# Designing a nanobody against a Mesorhizobium protein

The target is a C-type lysozyme inhibitor domain-containing protein from Mesorhizobium.

Target sequence: MAESTSEAQPRMASYNCAGGALVTVENFGSSVHVVGPEGESLDLPASPATQRNRYGEGSDAIVIEGREALLMQRGHEPLTCMR

Starting nanobody, numbered sequentially along the chain: EVQLVESGGGLVQPGGSLTLSCAASGFTFSSSTMAWYRQAPGKKRELVAAILSSGLADYMDSVKGRFTISRDNAKNSVYLQMNSLRAEDTAVYYCARISDEYGGPASWGQGTLVTVSS

Here is the predicted structure of the unmutated complex.
Amino acid sequence: MAESTSEAQPRMASYNCAGGALVTVENFGSSVHVVGPEGESLDLPASPATQRNRYGEGSDAIVIEGREALLMQRGHEPLTCMR
Amino acid sequence: EVQLVESGGGLVQPGGSLTLSCAASGFTFSSSTMAWYRQAPGKKRELVAAILSSGLADYMDSVKGRFTISRDNAKNSVYLQMNSLRAEDTAVYYCARISDEYGGPASWGQGTLVTVSS
């Protein structure tokens, strides 16, 4: 378990992802709005609600640590992203 | 030349536990995202869990709270601890290296069979 004392996640971020895809994340603290590589929109609450590294609902989730992100969606391969 | 070798599968009773291992070679393991997939009879392959090079991990809802993915970069290995196993977990389990170019599995092994039966 590492306490993240580095910079807080930015309010808006664009991630460069595998395959040249672009993913955009707007971080509201208790939730995120994610625009996926095909322009699809996801609104994901923090899960667990007290943490800032995972946002998920049902079969969709994004995990963010530092400049890395991992987007997992039902029916899709996991997408590894960097900002 | 990439090789991924899964092991640890077997027959286990419902409610039981099993640890799968995956030995990796032929690539820079410590900088790669790794994942476990499974394929049950008559179903398409599905993602189970993934782990970033940093050790940050996540799980599909069907296994969250029961399965734990981990990695040991010194041994070039990734593991899947499976607890509270159910019949629906019966599948061939595959270790995969996730492509930073494609976003999906770039390489995977031959799989290891897990059967959960009374």
């Amino acid at each position: 378990m590492a306490e993240s004392t580095s910079e807080a996640q930015p309010r808006m971020a664009s991630y460069n992802c595998a395959g040249g895809a672009l993913v955009t994340v707007e971080n509201f603290g208790s939730s995120v709005h994610v625009v996926g590589p095909e322009g699809e929109s996801l609104d994901l609450p923090a899960s667990p609600a007290t943490q800032r590294n995972r946002y998920g609902e049902g079969s969709d989730a994004i995990v963010i640590e530092g400049r890395e992100a991992l987007l997992m969606q039902r029916g899709h391969e996991p997408l590894t992203c960097m900002r | 030349e990439v090789q991924l070798v899964e092991s640890g599968g077997g027959l286990v009773q419902p409610g039981g536990s099993l640890t799968l291992s995956c030995a990796a070679s032929g690539f820079t393991f410590s900088s790669s995202t790794m994942a476990w997939y499974r394929q049950a009879p008559g179903k398409k392959r599905e993602l189970v869990a993934a782990i970033l090079s940093s050790g940050l991990a996540d799980y599909m809802d069907s296994v969250k709270g029961r399965f734990t993915i981990s990695r040991d970069n010194a041994k070039n290995s990734v593991y899947l601890q499976m607890n509270s196993l159910r019949a629906e977990d019966t599948a061939v389990y595959y270790c995969a290296r996730i492509s930073d170019e494609y976003g999906g599995p770039a390489s995977w092994g031959q799989g290891t069979l897990v059967t959960v039966s009374s």

Every structure and binding outcome described here is predicted by computation rather than measured.

Variant 1. With D100Y+G104P, both in the binder's CDR3 loop, the modelled interface deteriorates. The original D100 only grazes target A18 and G19, as G104 does target E77 and P78. The variant cannot be placed reliably on the target, so contacts do not explain the loss. The starting nanobody remains the working design.

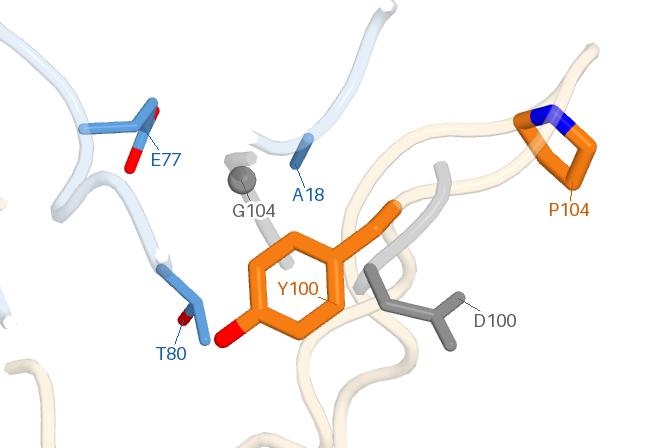
D100Y+G104P laid onto the earlier pose near target A18, E77 and T80, with old side chains gray, new ones orange and target residues blue. Throughout, dashed lines are the polar contacts of just the one model drawn; the text goes by what most predictions agree on, which may be fewer bonds.

Variant 2. L52N+D100Y is predicted to be highly advantageous and becomes the working design. In CDR2, L52 lay against target E68 and L70, whereas N52 hydrogen-bonds to target T80. Y100 rests on target A18, G19 and L79 and hydrogen-bonds to the backbone of P78, covering surface that the short aspartate hardly reached. The binder also shifts: its L56 gains contact with target E68, A69 and L70, while its Y37 and E101 lose hydrogen bonds to target E77 and G19, respectively. The added packing may outweigh those losses, but neither swap can take sole credit.

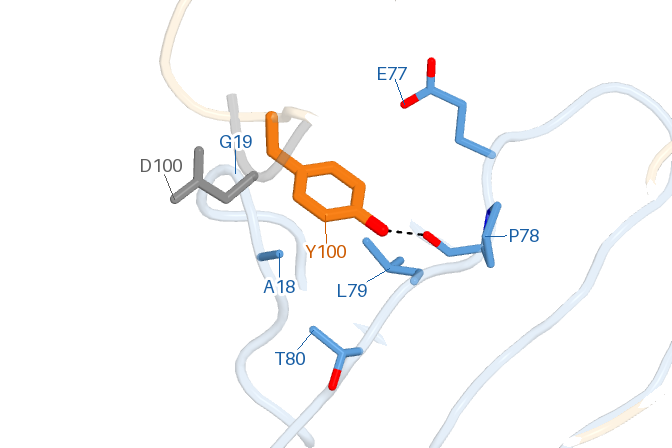
D100Y near target A18, G19, P78 and L79, with the old binder laid onto the new pose.

Variant 3. I51W+A106G makes the nanobody far less likely to bind, by the model. I51 in CDR2 and A106 in CDR3 only brush target L70 and E77, respectively, and no dependable complex emerges after the swaps. Such light contacts explain little, though a bulky tryptophan might distort CDR2.

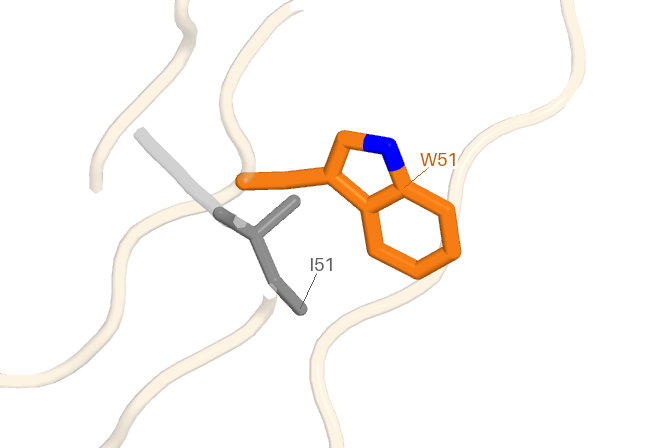
I51W, with no target residue close enough to be drawn.

Variant 4. D58S+I98K is predicted to be severely damaging. Binder D58, in CDR2, forms a salt bridge with target R54 and lies against V63, while binder I98, in CDR3, rests on target E77 and P78. The variant's placement is uncertain. Serine may be too short to keep the aspartate's contacts, and lysine may replace isoleucine's compact nonpolar surface poorly.

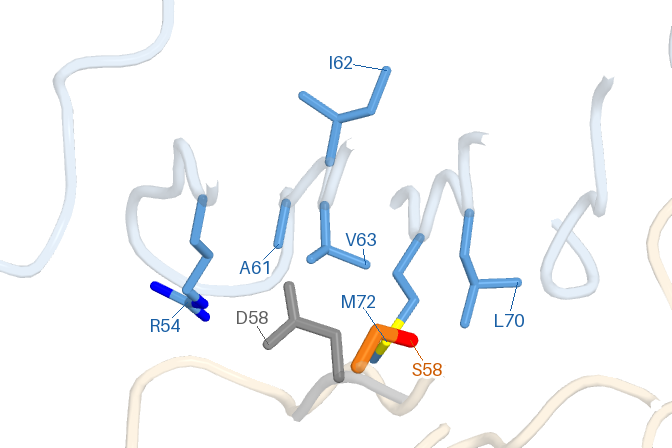
D58S laid onto the earlier pose near target R54, V63, L70 and M72.

Variant 5. After the CDR2 swaps A50W+S54K, the modelled interface deteriorates sharply. Binder A50 sits against target P78, and binder S54 hydrogen-bonds to target E68. The model finds no convincing arrangement for the variant. Tryptophan may overfill a space suited to a methyl group, although the long lysine could also be responsible.

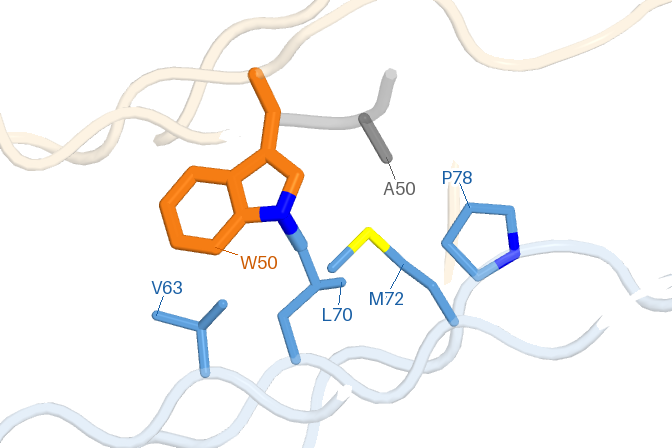
A50W beside target V63, L70, M72 and P78.

Variant 6. S54G+S99D is predicted to be tolerated, with no clear gain, so the working design stays. The hydrogen bond from binder S54 to target E68 disappears, as does the faint contact of binder S99 with target E77. Neither new residue touches the target consistently, which suggests that both contacts are dispensable.

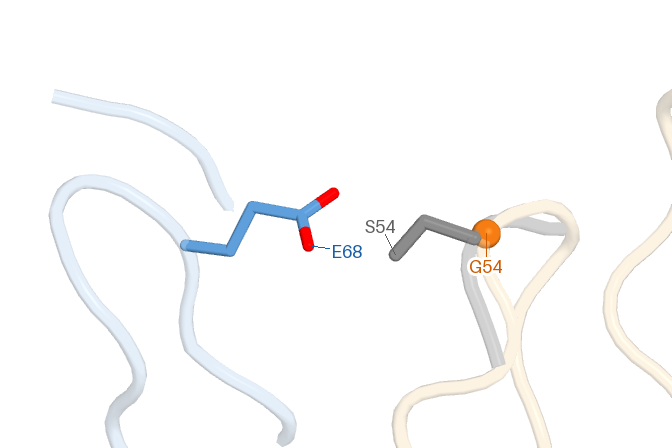
S54G beside target E68.

Variant 7. N52L+Y59L leaves the binder much less likely to bind, by the model. The restored L52 lies against target E68, L70 and T80 but cannot make asparagine's hydrogen bond. Binder Y59 had a backbone hydrogen bond to target R54, whereas L59 merely grazes target M72. The pose shifts, bringing binder T33, Y37 and A50 into contact with target T80, E77 and L70, respectively, but pulling binder L56 off target E68, A69 and L70. This partly reverses variant 2, suggesting that N52 helps seat L56.

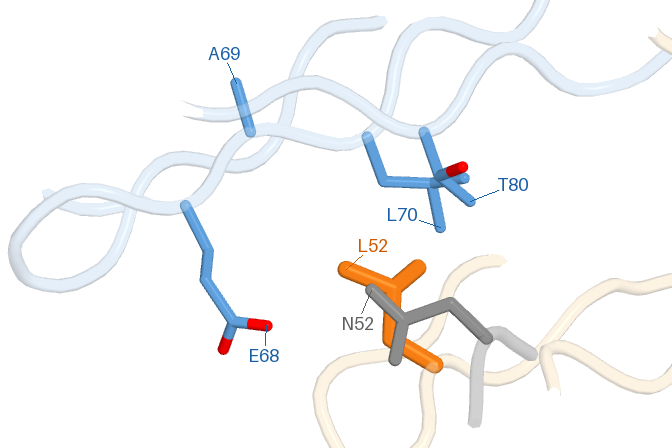
N52L beside target E68, A69, L70 and T80.

Variant 8. For N52K+S99D, the predicted effect is very damaging. The asparagine that bonds to target T80 is gone, and the binder has no well-defined position. Because S99D is tolerated in variant 6, lysine is the likelier cause, perhaps being too long for this site despite the nearby negative charge of target E68.

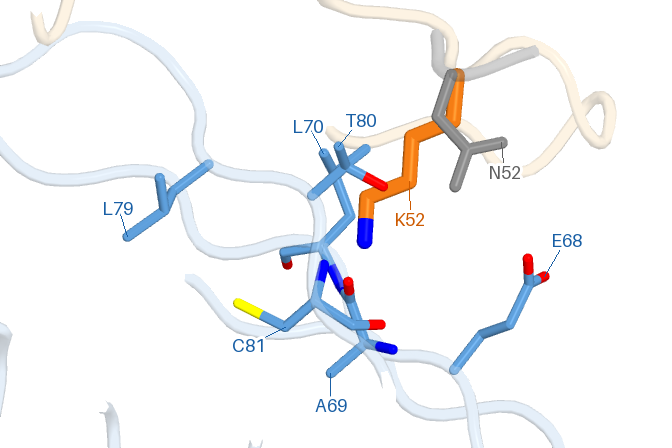
N52K laid onto the earlier pose near target E68, L70 and T80.

Variant 9. With I98K+A106N, the modelled interface deteriorates greatly. Binder I98 packs against target E77 and P78, while binder A106 hardly reaches E77, and their replacements cannot be located with confidence. This second loss involving I98K hints that nonpolar packing matters more here than a possible salt bridge, though the swap is not isolated.

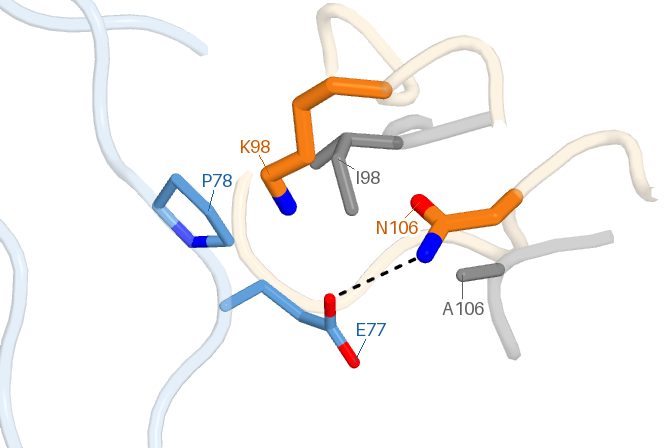
I98K+A106N beside target E77 and P78.

Variant 10. D58N+Y102G improves the modelled interface, and both swaps join the working design. Binder N58 trades the salt bridge with target R54 for a hydrogen bond, bonds to the backbone of target A61 and L70, and extends its packing from V63 to L70 and M72. Unlike aspartate, the neutral amide can both donate and accept hydrogen bonds, which may suit this partly nonpolar strand surface. Binder position 102 has no steady contact before or after, although glycine could contribute through the shape of CDR3.

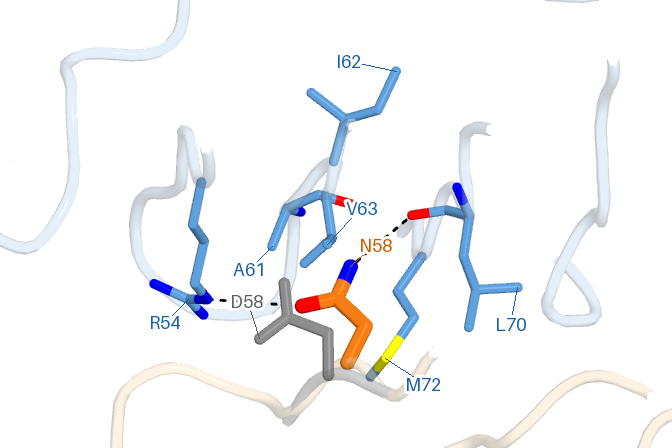
D58N among target R54, A61, V63, L70 and M72.

Variant 11. L56F+Y100H is predicted to be strongly damaging. Both swaps alter well-packed residues: binder L56 touches target V63, E65, E68, A69 and L70, while binder Y100 now touches target A18, P78, L79 and T80. No trustworthy pose remains. Phenylalanine may fit the leucine site poorly, or the smaller, more polar histidine may lose tyrosine's contacts.

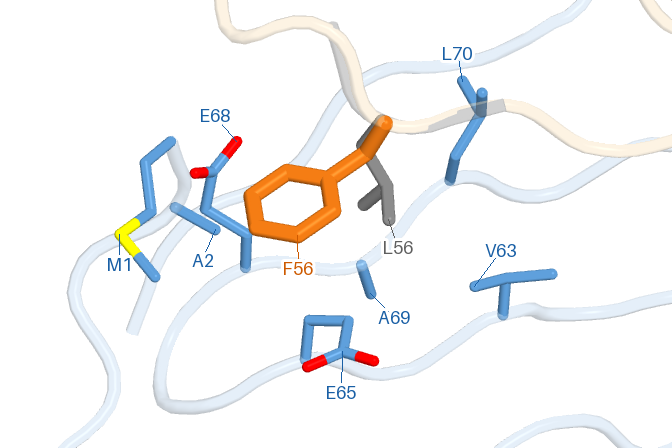
L56F laid onto the earlier pose near target V63, E65, E68, A69 and L70.

Variant 12. A nanobody carrying L56H+G104D is far less likely to bind, by the model. Binder G104 has no lasting target contact, so the evident loss is leucine's packing across the target strands, which a polar ring may not reproduce. With the complex unresolved, an effect of aspartate on CDR3 is also possible.

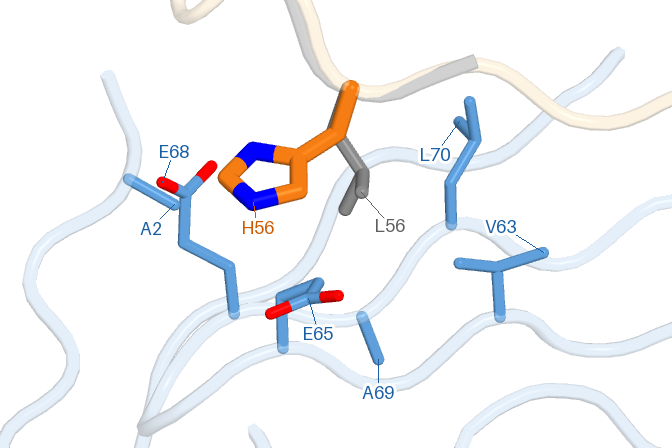
L56H laid onto the earlier pose near target V63, E65, E68 and L70.

Variant 13. Under L56H+G104W, the modelled interface again deteriorates steeply, and the binder finds no reliable seat. The shared histidine is the simplest explanation. However, both variants also remove the glycine at binder position 104, whose flexibility the loop may need.

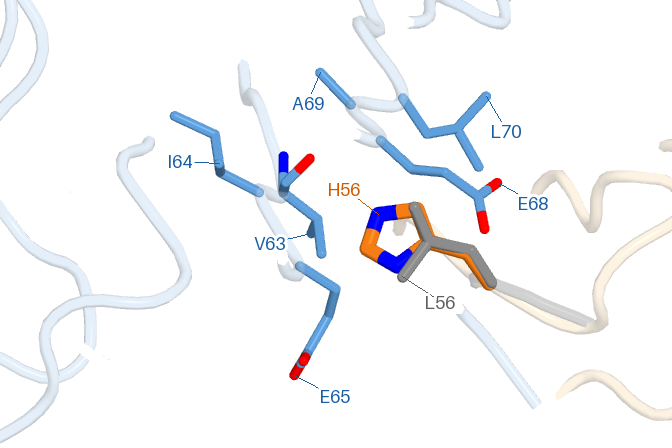
L56H laid onto the earlier pose near target V63, I64, E65 and L70.

Variant 14. L56K+Y100W is predicted to be very damaging. It replaces the same two packed residues as variant 11, and the new contacts cannot be established. Lysine might seem suited to target E65 and E68, but leucine also touches the nonpolar V63, A69 and L70. Tryptophan, meanwhile, may not reproduce tyrosine's hydrogen bond to the backbone of target P78.

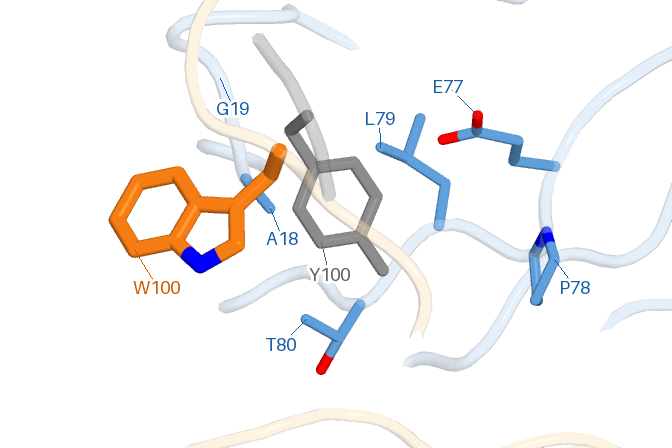
Y100W laid onto the earlier pose near target A18, P78, L79 and T80.

Variant 15. A57M+G102R leaves the nanobody about as likely to bind, by the model, and is not carried forward. Binder position 57 only skims target V63 and L70 with either side chain, and binder R102 makes no steady contact, which probably explains the tolerance. A hydrogen bond that N52 of the working design now makes to target E68 is lost without evident cost.

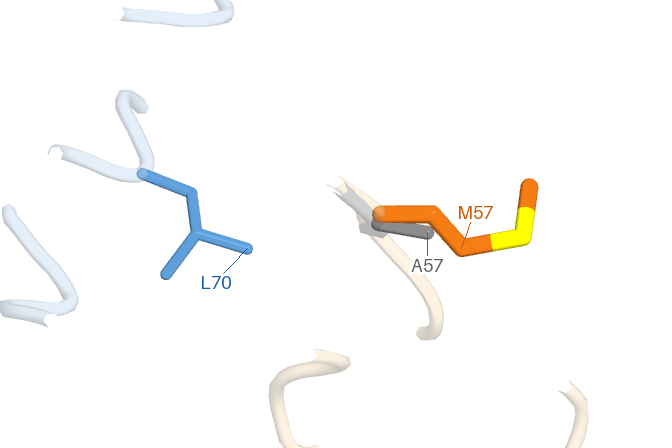
A57M beside target L70.

Variant 16. With N52T+G102Y, the modelled interface deteriorates severely. Binder N52 hydrogen-bonds to both target E68 and T80. Threonine keeps the bond to E68 but only rests against L70 and T80, while binder T33 picks up a bond to T80. The restored Y102 still makes no steady contact, so the lost bond from position 52 to target T80 is a plausible cause, though an indirect effect of tyrosine cannot be excluded.

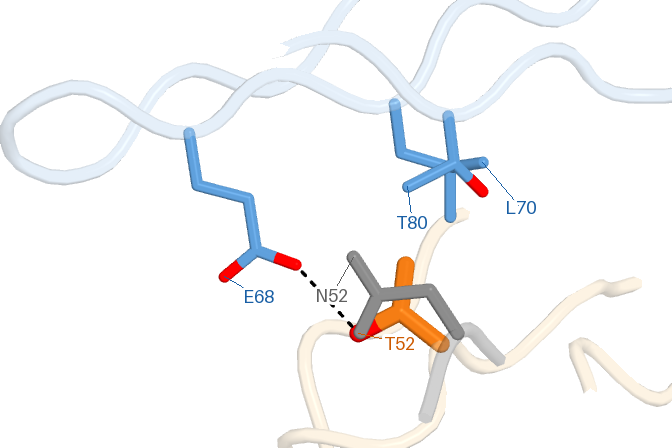
N52T beside target E68, L70 and T80.

Variant 17. N52Y+P105Y is predicted to be highly damaging. It removes the amide that bonds to target E68 and T80, along with a CDR3 proline that scarcely meets target E77. The model cannot settle on a complex. Crowding at binder position 52 or a change in loop shape could be responsible.

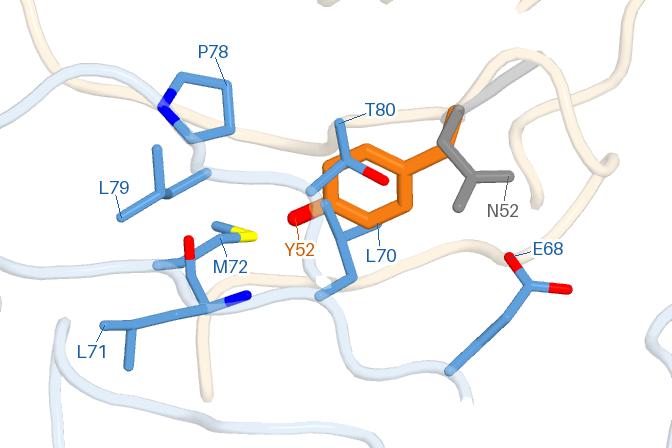
N52Y laid onto the earlier pose near target E68, L70, P78 and T80.

The best design overall is variant 10, which carries L52N+D58N+D100Y+Y102G. Its interface is confidently predicted, and by the model it is far more likely to bind than the starting nanobody.

Final sequence: EVQLVESGGGLVQPGGSLTLSCAASGFTFSSSTMAWYRQAPGKKRELVAAINSSGLANYMDSVKGRFTISRDNAKNSVYLQMNSLRAEDTAVYYCARISYEGGGPASWGQGTLVTVSS

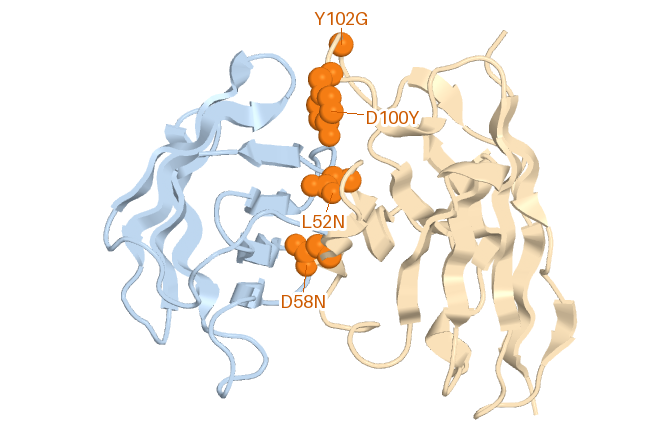
The whole final complex, with the target pale blue, the binder pale orange and the side chains that differ from the start as orange spheres.

The predictions favor a binder whose CDR2 lies across the target's strands, with small neutral amides flanking an aliphatic residue. Binder N52 bonds to target T80, binder N58 bonds to target R54 and nearby backbone, and binder L56 packs around target V63 and L70. In CDR3, they favor nonpolar I98 against target E77 and P78, and tyrosine at 100 for aromatic packing and a hydrogen bond to the target backbone. The binder's framework adds L47 against target M72 and P78, and a salt bridge from D61 to target R54.

Binder positions 54, 57, 99 and 102 appear to accept some change. Because the swaps come in pairs, individual blame is inferred, but the predictions argue against replacing N52, L56 or Y100, adding bulk at 50 or 51, or replacing G104. They also disfavor placing lysine at the interface merely because a target glutamate is nearby.